# Swaps in an antibody against a Pseudomonadaceae dehydrogenase

Target dehydrogenase: MLITSMEQAQSLLHQMRALLVAVTEAEQIPQESHQYFLERFDELLQDPSERHSGQEIVGQMFMRYPQIAHLIPRELLWFFGGDCLHFMPDAEIERFQNLEDQSIRCGIKRMK

Starting antibody Fv, its residues marked VH or VL and numbered sequentially along each chain: VH: QVQLQESGAEVMKPGASVKISCKATGYISKTDYMEWVKQRPGHGLEWIGEILPRYGSTYYNEKFKGKATFTADTSSNTAYMQLSSLTSEDSAVYYCARRNRYHDYWGQGTTLTVSS VL: DIELTQSPATLSVTPGDSVSLSCRASQSIFIVLHWYQQKSHESPRLLIKYASRLESGIPSRFSGSGSGTDFTLSINSVETEDFGMYFCQQILSLPLTFGGGTKLEIK

The predicted pose of the binder on its target:
């Protein structure tokens, strides 16, 4: 649902990284061509609160690897915010906004 | 070339704790995870969790939270798994494995027997 | 958790037969699935990575296919050294999970 802990963020970032590796294996992309993305992911895994880094990596993944874009966790798009929201349908944005509003009303604070 | 060497077989009594080691030799990337897997006859392979030794960050399968604890000593390239409050359900072969997008290495397995 | 269901549980064949082993995921895992062989008293051995990539040193009679939820390991002309257990593993979502295995045995 909402990302409320570092462990949740790390788990979902693991999924994004696994998708990146898998698509480069499927397309036989040379290691040097995707090394930059892997290094950026490893840095982000150590500090998921770097929202600008997350927004940049997600944007580049959507542009370069559209075949896995629909598999990128929506919770991460909401968590990073900013330009990531452009990849979400209005219905999903509304759903996450309602979840966040309900969380604040119940006194549950979102991580970061 | 990487090799993973696990500590030897253990025979333990219920309620005790045990610490299994996994020493890696050869080149190890700072982003290589050490994973732990349990195998019992009739129960297949179960992923216990992982540790990223450089940072000490861990992720545990919910089934093993409170049972397993991972640590690592980067100076000796050794990862450890401690199992606490042993029961007969903990009798199994335990593997360490190094996850890398280009390589897959497994230890030889550590047999743990918990008997009264 | 993502559940992997392997079938059949046991497959009895004669050397020279060609066989297919199934692994089905409870939800889409794209191609993020590995196949392992395990012989008695040995550690698992990686055969196929990312559904279809043959690991270095694995004989070409092994092949993998599938995407999403349905995956197949194929062995063309089984040899005597191929008997043992075969497991699939998904590596997309934590916790990582294994299938229950298929035992390939001599008829």
């Amino acid at each position: 649902m909402l990302i409320t802990s570092m462990e949740q963020a790390q788990s979902l970032l693991h999924q994004m990284r696994a998708l990146l590796v898998a698509v480069t294996e499927a397309e036989q992309i040379p290691q040097e061509s995707h090394q930059y993305f892997l290094e950026r992911f490893d840095e982000l895994l150590q500090d998921p609160s770097e929202r600008h880094s997350g927004q940049e990596i997600v944007g580049q993944m959507f542009m370069r690897y559209p075949q896995i874009a629909h598999l990128i966790p929506r919770e991460l798009l909401w968590f990073f915010g900013g330009d990531c929201l452009h990849f979400m349908p209005d219905a999903e944005i509304e759903r996450f906004q309602n979840l966040e509003d309900q969380s604040i009303r119940c006194g549950i604070k979102r991580m970061k | 070339q990487v090799q993973l060497q696990e500590s030897g077989a253990e025979v333990m009594k219920p309620g005790a704790s045990v610490k299994i080691s996994c020493k890696a030799t050869g080149y190890i990337s700072k982003t290589d995870y050490m994973e732990w897997v349990k195998q019992r006859p009739g129960h297949g392979l179960e992923w216990i969790g992982e540790i990223l030794p450089r940072y000490g960050s861990t992720y545990y399968n919910e089934k093993f939270k409170g049972k397993a604890t991972f640590t690592a000593d980067t100076s000796s390239n050794t990862a450890y798994m401690q199992l606490s409050s042993l029961t007969s359900e903990d009798s199994a072969v335990y593997y360490c494995a190094r996850r890398n997008r280009y390589h897959d290495y497994w230890g030889q397995g550590t047999t743990l027997t918990v008997s009264s | 958790d993502i559940e992997l269901t392997q079938s059949p549980a046991t497959l009895s064949v004669t050397p020279g037969d060609s066989v297919s082993l199934s692994c089905r995921a409870s939800q889409s895992i794209f191609i993020v699935l590995h196949w392992y062989q395990q012989k008695s008293h040995e550690s698992p051995r990686l055969l196929i990575k990312y559904a279809s990539r043959l690991e270095s040193g694995i004989p070409s009679r092994f092949s993998g296919s599938g995407s999403g939820t349905d995956f197949t390991l194929s062995i063309n002309s089984v040899e005597t050294e191929d008997f043992g257990m075969y497991f699939c593993q998904q590596i997309l979502s934590l916790p990582l999970t294994f299938g229950g295995g298929t035992k390939l045995e001599i008829k």

All structures and binding outcomes here are computer predictions, not measurements.

## Trial 1: alanine in place of VH Tyr55

Q: VH Tyr55 rests against the target's Gln46. What happens without its ring?

A: The swap is predicted to be tolerated, and the parent sequence stays. Alanine makes no lasting target contact, so the ring seems dispensable here.

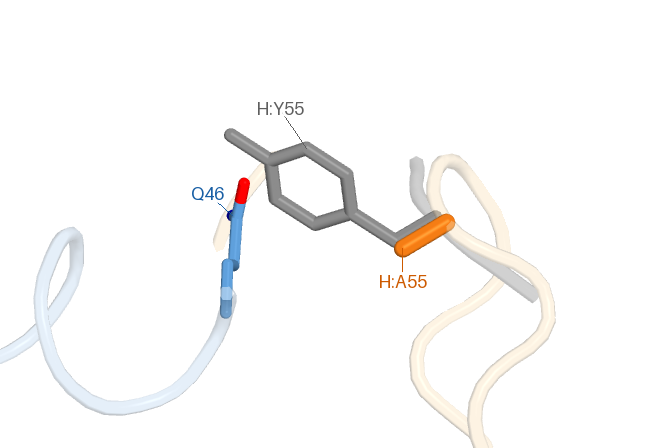
Alanine in place of VH Tyr55 near Gln46, with the old side chain gray, the new one orange and target residues blue. Dashes in these pictures mark polar contacts in a single prediction; the text goes by what most predictions agree on, which may be fewer bonds.

## Trial 2: asparagine in place of VH Tyr59 and VL Leu96, glycine in place of VL Ile31

Q: VH Tyr59 lies against target Glu7, VL Ile31 meets Ala22, and VL Leu96 grazes His14. How do smaller residues fare?

A: They are predicted to be very damaging and are dropped. The model cannot place the antibody reliably. Lost nonpolar surface may matter, but no swap can be singled out.

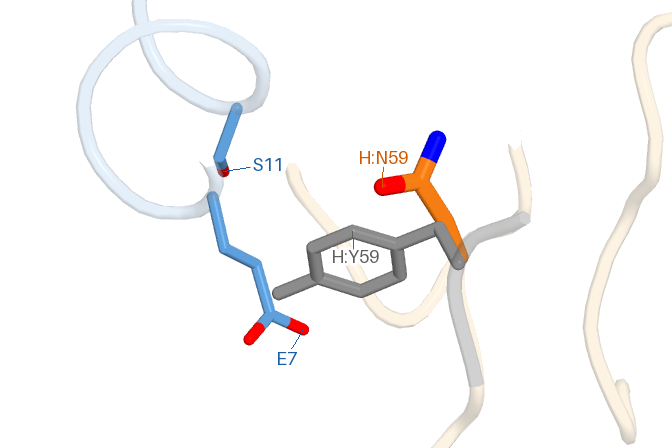
Asparagine in place of VH Tyr59, overlaid on the parent pose near target Glu7 and Ser11.

## Trial 3: proline in place of VH Arg99, valine in place of VL Leu92, glutamate in place of VL Ser93

Q: VH Arg99 brushes target His14, both VL residues touch Gln15, and VL Leu92 also reaches Leu19. What follows?

A: Predicted binding weakens sharply, so the parent sequence stands. No dependable pose emerges. Proline could distort its loop, or valine fall short of target Leu19.

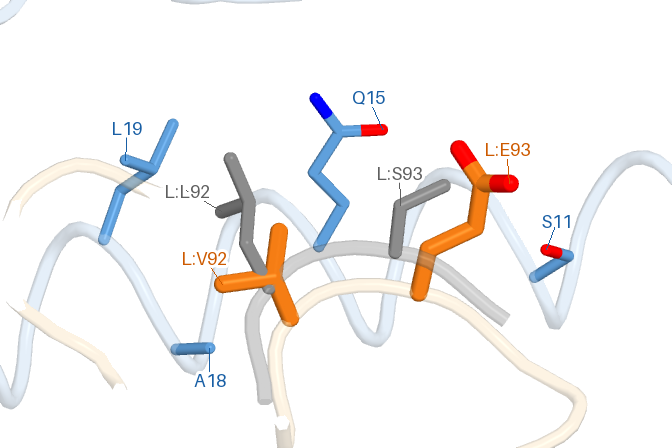
Valine and glutamate in place of VL Leu92 and Ser93, near target Gln15 and Leu19.

## Trial 4: glutamine in place of VH Arg99

Q: VH Arg99 only skims target His14. What does a neutral side chain do?

A: It is predicted to be advantageous, and this becomes the parent sequence. Glutamine has no stable target contact, but VH Glu50 now hydrogen-bonds to target His14, while VH Thr31 and Tyr33 engage Arg17. Contacts with target Glu7, Val21 and Ala22 thin out. Removing a positive charge may let the loops settle nearer target Arg17.

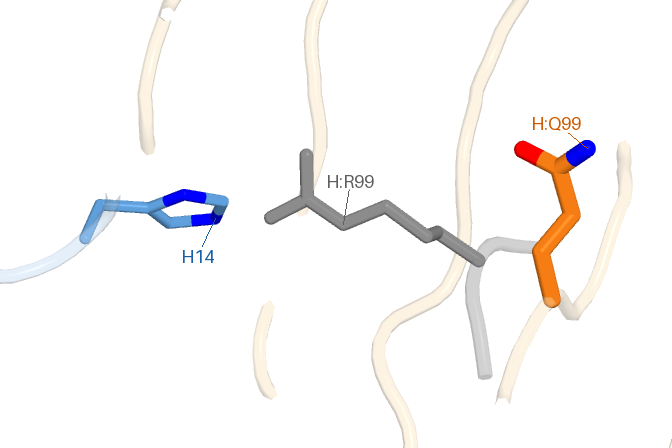
Glutamine in place of VH Arg99, near target His14.

## Trial 5: lysine in place of VH Tyr55

Q: VH Tyr55 now touches target Asp42 and Gln46. How does a positive charge fare there?

A: Lysine is inferior by the score and is discarded. It touches only Gln46, and the newly gained contacts with target His14 and Arg17 disappear. Since alanine is tolerated in the earlier parent, lysine disturbing the fit seems likelier than a need for the ring.

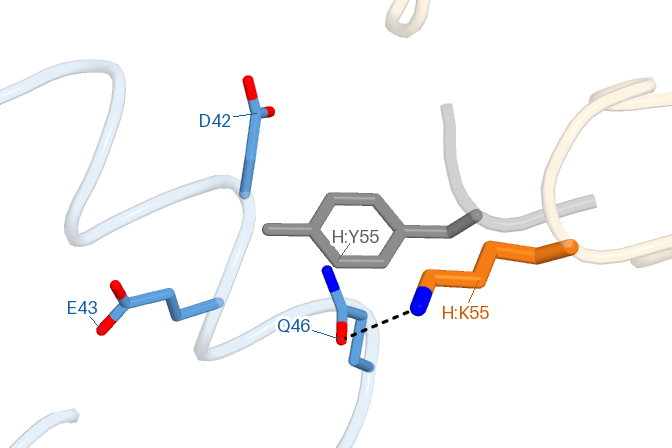
Lysine in place of VH Tyr55, near target Asp42 and Gln46.

## Trial 6: arginine in place of VH Tyr33 and VL Leu94, asparagine in place of VH Leu52

Q: VH Tyr33 contacts target His14 and Arg17, VL Leu94 meets His14, and VH Leu52 meets Asp42. What do polar replacements bring?

A: The trio is predicted to destabilize the complex greatly and is not kept. VH Arg33 hardly reaches His14, VH Asn52 loses target contact, and VL Arg94 stays against His14. Two new charges around that histidine may be unfavorable, especially as its hydrogen bond to VH Glu50 goes.

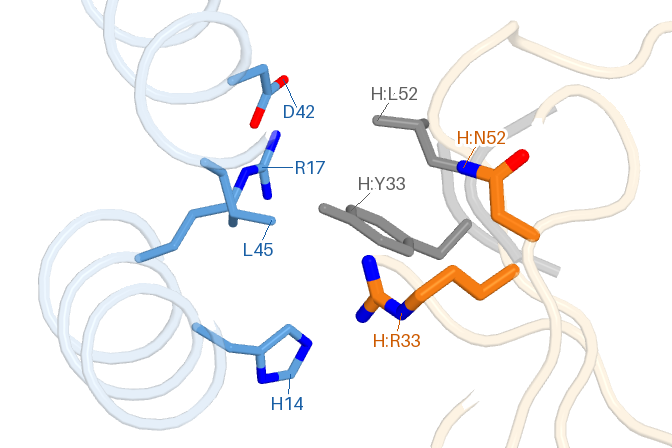
Arginine and asparagine in place of VH Tyr33 and Leu52, near target His14, Arg17 and Asp42.

## Trial 7: aspartate in place of VL Leu94

Q: VL Leu94 sits against target His14. What does an acid do there?

A: It is predicted to weaken binding, so leucine stays. Aspartate does hydrogen-bond to His14, but that probably fails to repay the loss of nonpolar cover and the cost of drawing a charge out of water.

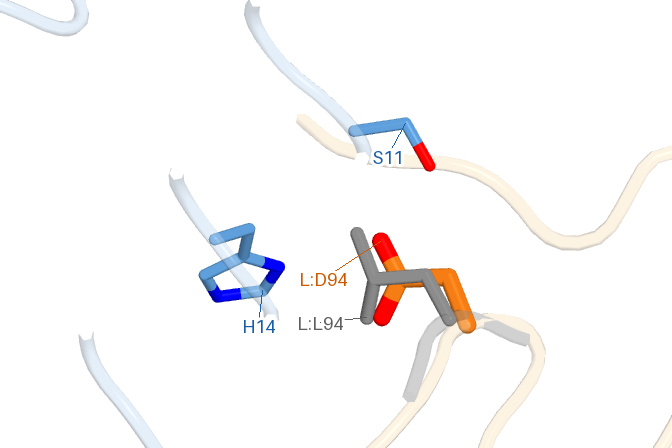
Aspartate in place of VL Leu94, near target Ser11 and His14.

## Trial 8: asparagine in place of VH Tyr102, valine in place of VL Leu94

Q: VH Tyr102 hydrogen-bonds to the target backbone at Ile29 and Gln31, and VL Leu94 covers His14. What if both shrink?

A: The pair is predicted to be tolerated, without displacing the parent sequence. Asparagine loses target contact, while valine touches Ser11 and His14. A smaller nonpolar residue may suffice at VL 94, though the two effects could offset each other.

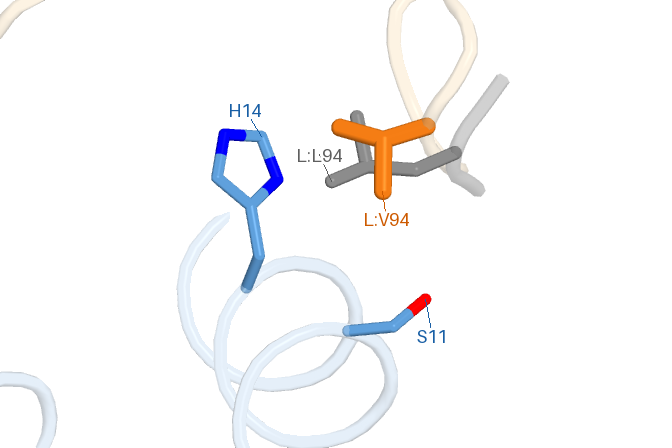
Valine in place of VL Leu94, near target Ser11 and His14.

## Trial 9: tyrosine in place of VH Leu52, lysine in place of VH Arg101

Q: VH Leu52 touches target Asp42, and VH Arg101 hydrogen-bonds to Thr24. How does this pair compare?

A: It is inferior by the score and is set aside. Tyrosine additionally reaches Gln46, and lysine keeps the Thr24 bond while adding a salt bridge to Glu25. However, VH Thr31 and Tyr33 let go of target Arg17, which may outweigh those gains.

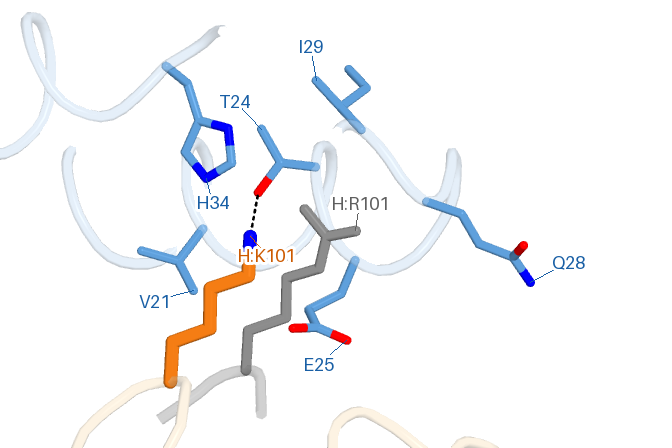
Lysine in place of VH Arg101, near target Val21, Thr24 and Glu25.

## Trial 10: arginine in place of VH Tyr33, methionine in place of VL Tyr50, serine in place of VL Ile91

Q: VH Tyr33 meets target His14 and Arg17, VL Tyr50 meets Ala22 and Glu25, and VL Ile91 grazes Ala18. What results?

A: Together the swaps are predicted to strengthen binding, and all enter the parent sequence. VH Arg33 forms a salt bridge with target Asp42, despite lying near the like-charged Arg17. Flexible methionine adds Val21 to its contacts, and serine still grazes Ala18. Charge pairing and nonpolar fit may both contribute. The same arginine fares differently in trial 6, so its companions apparently matter.

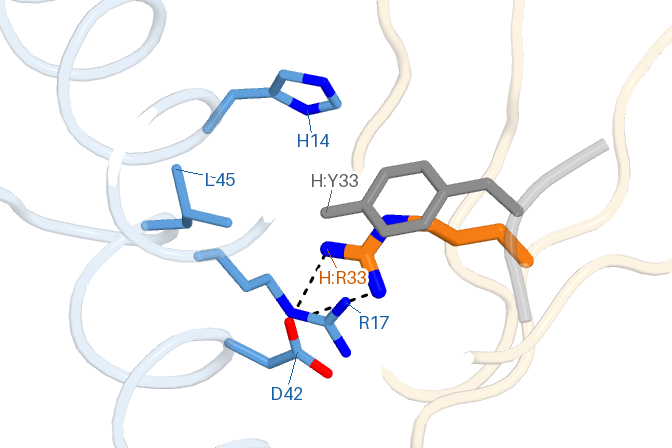
Arginine in place of VH Tyr33, near target Arg17 and Asp42.

## Trial 11: glutamate in place of VH Ser57, serine in place of VL Lys49

Q: VH Ser57 hydrogen-bonds to target Gln46, and the framework residue VL Lys49 forms a salt bridge with Glu25. What happens when both change?

A: The predicted damage is severe, and neither swap is retained. The pose becomes uncertain. Serine cannot supply the salt bridge and glutamate may crowd Gln46, so either could be responsible.

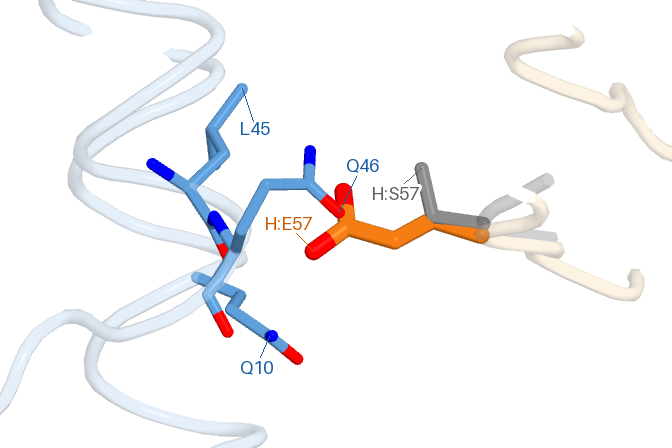
Glutamate in place of VH Ser57, overlaid on the parent pose near target Leu45 and Gln46.

## Trial 12: asparagine in place of VH Arg33

Q: VH Arg33 pairs with target Asp42 but lies close to Arg17. How does a neutral residue compare?

A: Asparagine is predicted to destabilize the complex, so arginine remains. The shorter side chain holds no target contact, suggesting that arginine's reach and salt bridge outweigh the nearby repulsion.

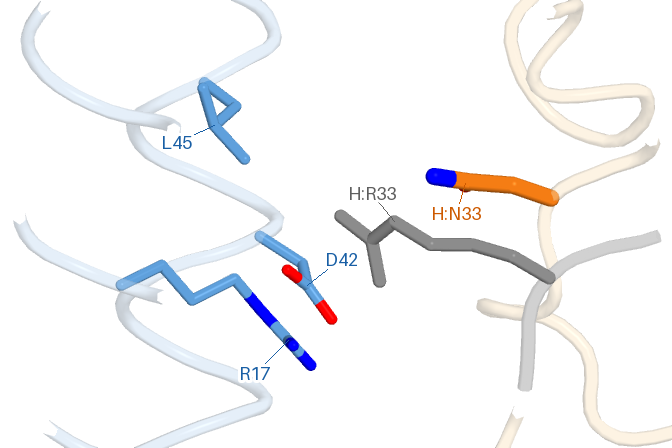
Asparagine in place of VH Arg33, near target Arg17 and Asp42.

## Trial 13: tyrosine in place of VH Gln99, serine in place of VH Arg101

Q: VH Gln99 has no lasting target contact, while VH Arg101 touches Val21, Gln31, His34 and Leu38 and hydrogen-bonds to His34. What does redistributing the bulk do?

A: The result is superior by the score and becomes the parent sequence. Tyrosine merely brushes His14, and serine keeps only Val21. Their neighbors gain hydrogen bonds, VH Asn100 to target Arg17 and VH Tyr102 to Glu25. The loop may sit better as a whole, though neither swap is tested alone.

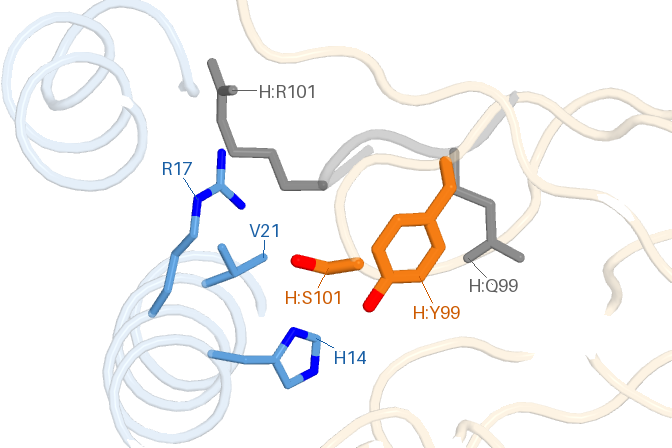
Tyrosine and serine in place of VH Gln99 and Arg101 near target His14, Arg17 and Val21, with the old binder overlaid on the new pose.

## Trial 14: isoleucine in place of VL Phe30, lysine in place of VL Ser91, proline in place of VL Leu92

Q: VL Phe30 nestles among target Leu19, Ala22, Ile68 and Leu71. VL Ser91 bonds through its backbone to His14, and VL Leu92 touches Gln15 and Leu19. How do the replacements fare?

A: They are predicted to weaken binding drastically and are dropped. No trustworthy pose is found. Isoleucine may underfill the hydrophobic patch, or lysine and proline may disrupt their loop.

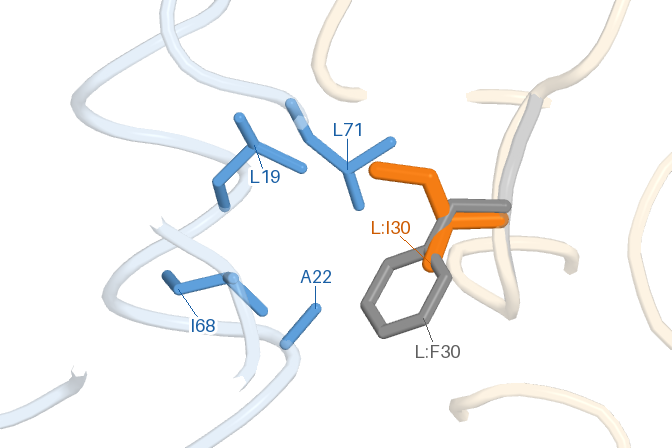
Isoleucine in place of VL Phe30, overlaid on the parent pose near target Leu19, Ala22, Ile68 and Leu71.

## Trial 15: arginine in place of VH Lys30, phenylalanine in place of VL Ile31, aspartate in place of VL Ser93

Q: VH Lys30 skims target Glu39 and Asp42, VL Ile31 meets Ala22, and VL Ser93 skims His14 and Gln15. What do larger residues do?

A: The set is predicted to be damaging, leaving the parent sequence unchanged. Arginine only grazes Glu39, aspartate hydrogen-bonds to Ser11 and Gln15, and phenylalanine spans Ala22, Val23 and Ala26. Meanwhile VL Phe30 loses target Ala22 and Ile68, perhaps displaced by the new ring.

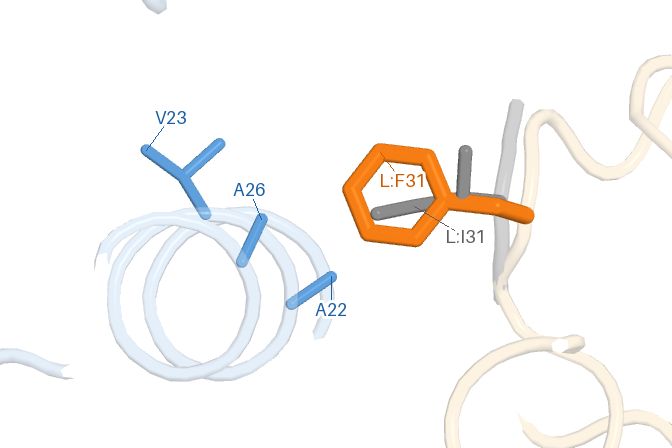
Phenylalanine in place of VL Ile31, near target Ala22, Val23 and Ala26.

## Trial 16: phenylalanine in place of VH Leu52

Q: VH Leu52 rests on target Asp42. What does a ring change?

A: Predicted binding is about the same, and leucine is kept. Phenylalanine makes the same contact, so there seems to be room for it but little to gain.

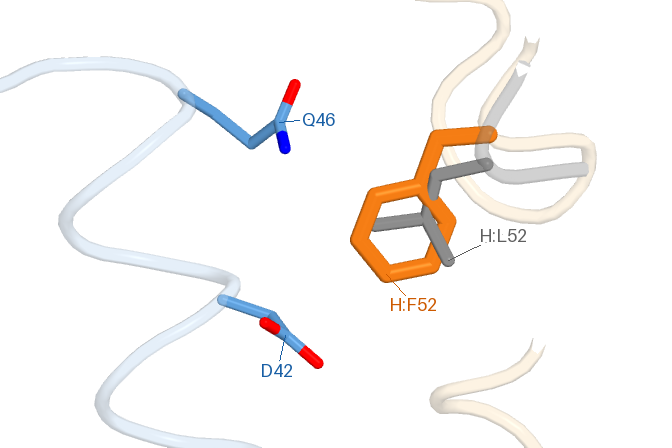
Phenylalanine in place of VH Leu52, near target Asp42 and Gln46.

## Trial 17: arginine in place of VH Ser57

Q: VH Ser57 hydrogen-bonds to target Gln46. How does a longer hydrogen-bond donor fare?

A: Arginine is inferior by the score, so serine stays. It touches Gln46 without bonding, and VH Ser29 loses its hydrogen bond to target Gln35. A short polar residue probably fits this spacing better.

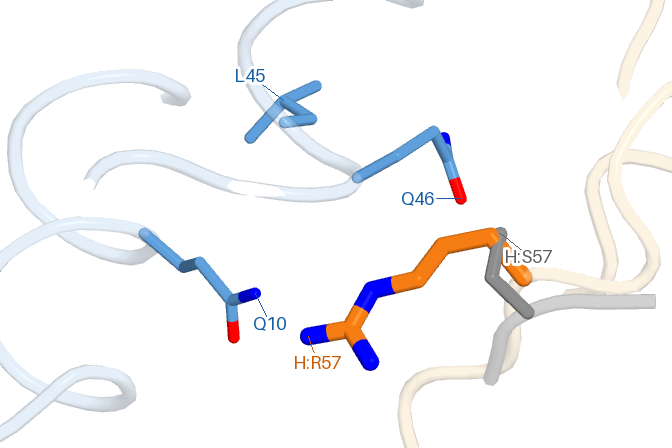
Arginine in place of VH Ser57, near target Leu45 and Gln46.

## Trial 18: lysine in place of VL Arg53

Q: VL Arg53 touches target Gln28 and holds Glu25 by both a salt bridge and a backbone hydrogen bond. Is lysine equivalent?

A: The swap is predicted to destabilize the complex and is not adopted. Lysine scarcely reaches Glu25, and VL Lys49 loses its salt bridge there too. Arginine's longer, forked side chain probably organizes this network in a way that charge alone cannot.

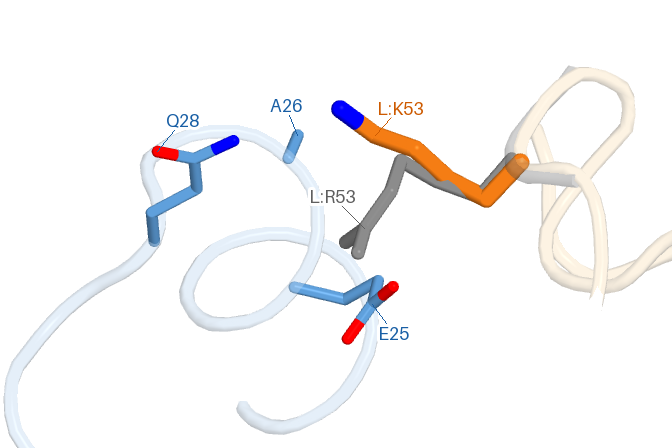
Lysine in place of VL Arg53, near target Glu25 and Gln28.

## The resulting design

The best design comes from trial 13 and is far superior to the start by the score, with a confidently predicted interface. It carries arginine in place of VH Tyr33, tyrosine in place of VH Arg99, serine in place of both VH Arg101 and VL Ile91, and methionine in place of VL Tyr50.

Final sequence: VH: QVQLQESGAEVMKPGASVKISCKATGYISKTDRMEWVKQRPGHGLEWIGEILPRYGSTYYNEKFKGKATFTADTSSNTAYMQLSSLTSEDSAVYYCARYNSYHDYWGQGTTLTVSS VL: DIELTQSPATLSVTPGDSVSLSCRASQSIFIVLHWYQQKSHESPRLLIKMASRLESGIPSRFSGSGSGTDFTLSINSVETEDFGMYFCQQSLSLPLTFGGGTKLEIK

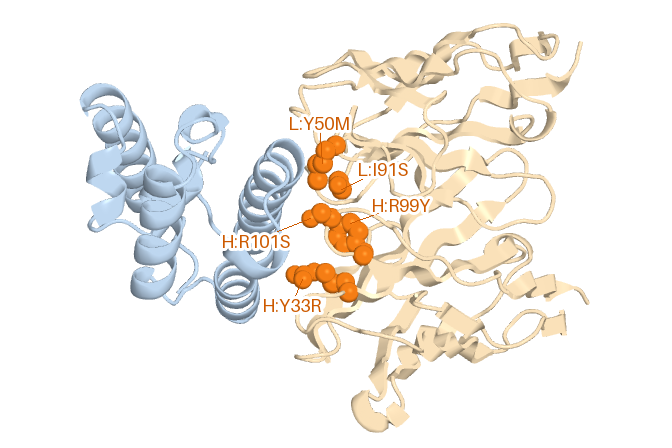
The final complex, with the target pale blue, the binder pale orange and side chains that differ from the start as orange spheres.

## What this target wants

The predictions favor positive partners for two acids on the target's helices: VH Arg33 for Asp42, and VL Lys49 and Arg53 for Glu25. Single swaps support both arginines.

They also favor keeping nonpolar cover, with VL Phe30 on the target's Leu19, Ala22, Ile68 and Leu71 patch, flanked by VL Ile31, Met50 and Leu92. The evidence here comes from combined swaps. Target His14 suits a nonpolar residue at VL 94, and Gln46 a small polar one at VH 57. Uncharged residues at VH 99 and 101 accompany a loop that hydrogen-bonds to target Arg17 and Glu25, while VH 52 and 55 allow some variation.

The predictions argue against arginine at VH 57 or 99, lysine at VH 55 or VL 53, aspartate at VL 94, and new contacts that come at the expense of established ones.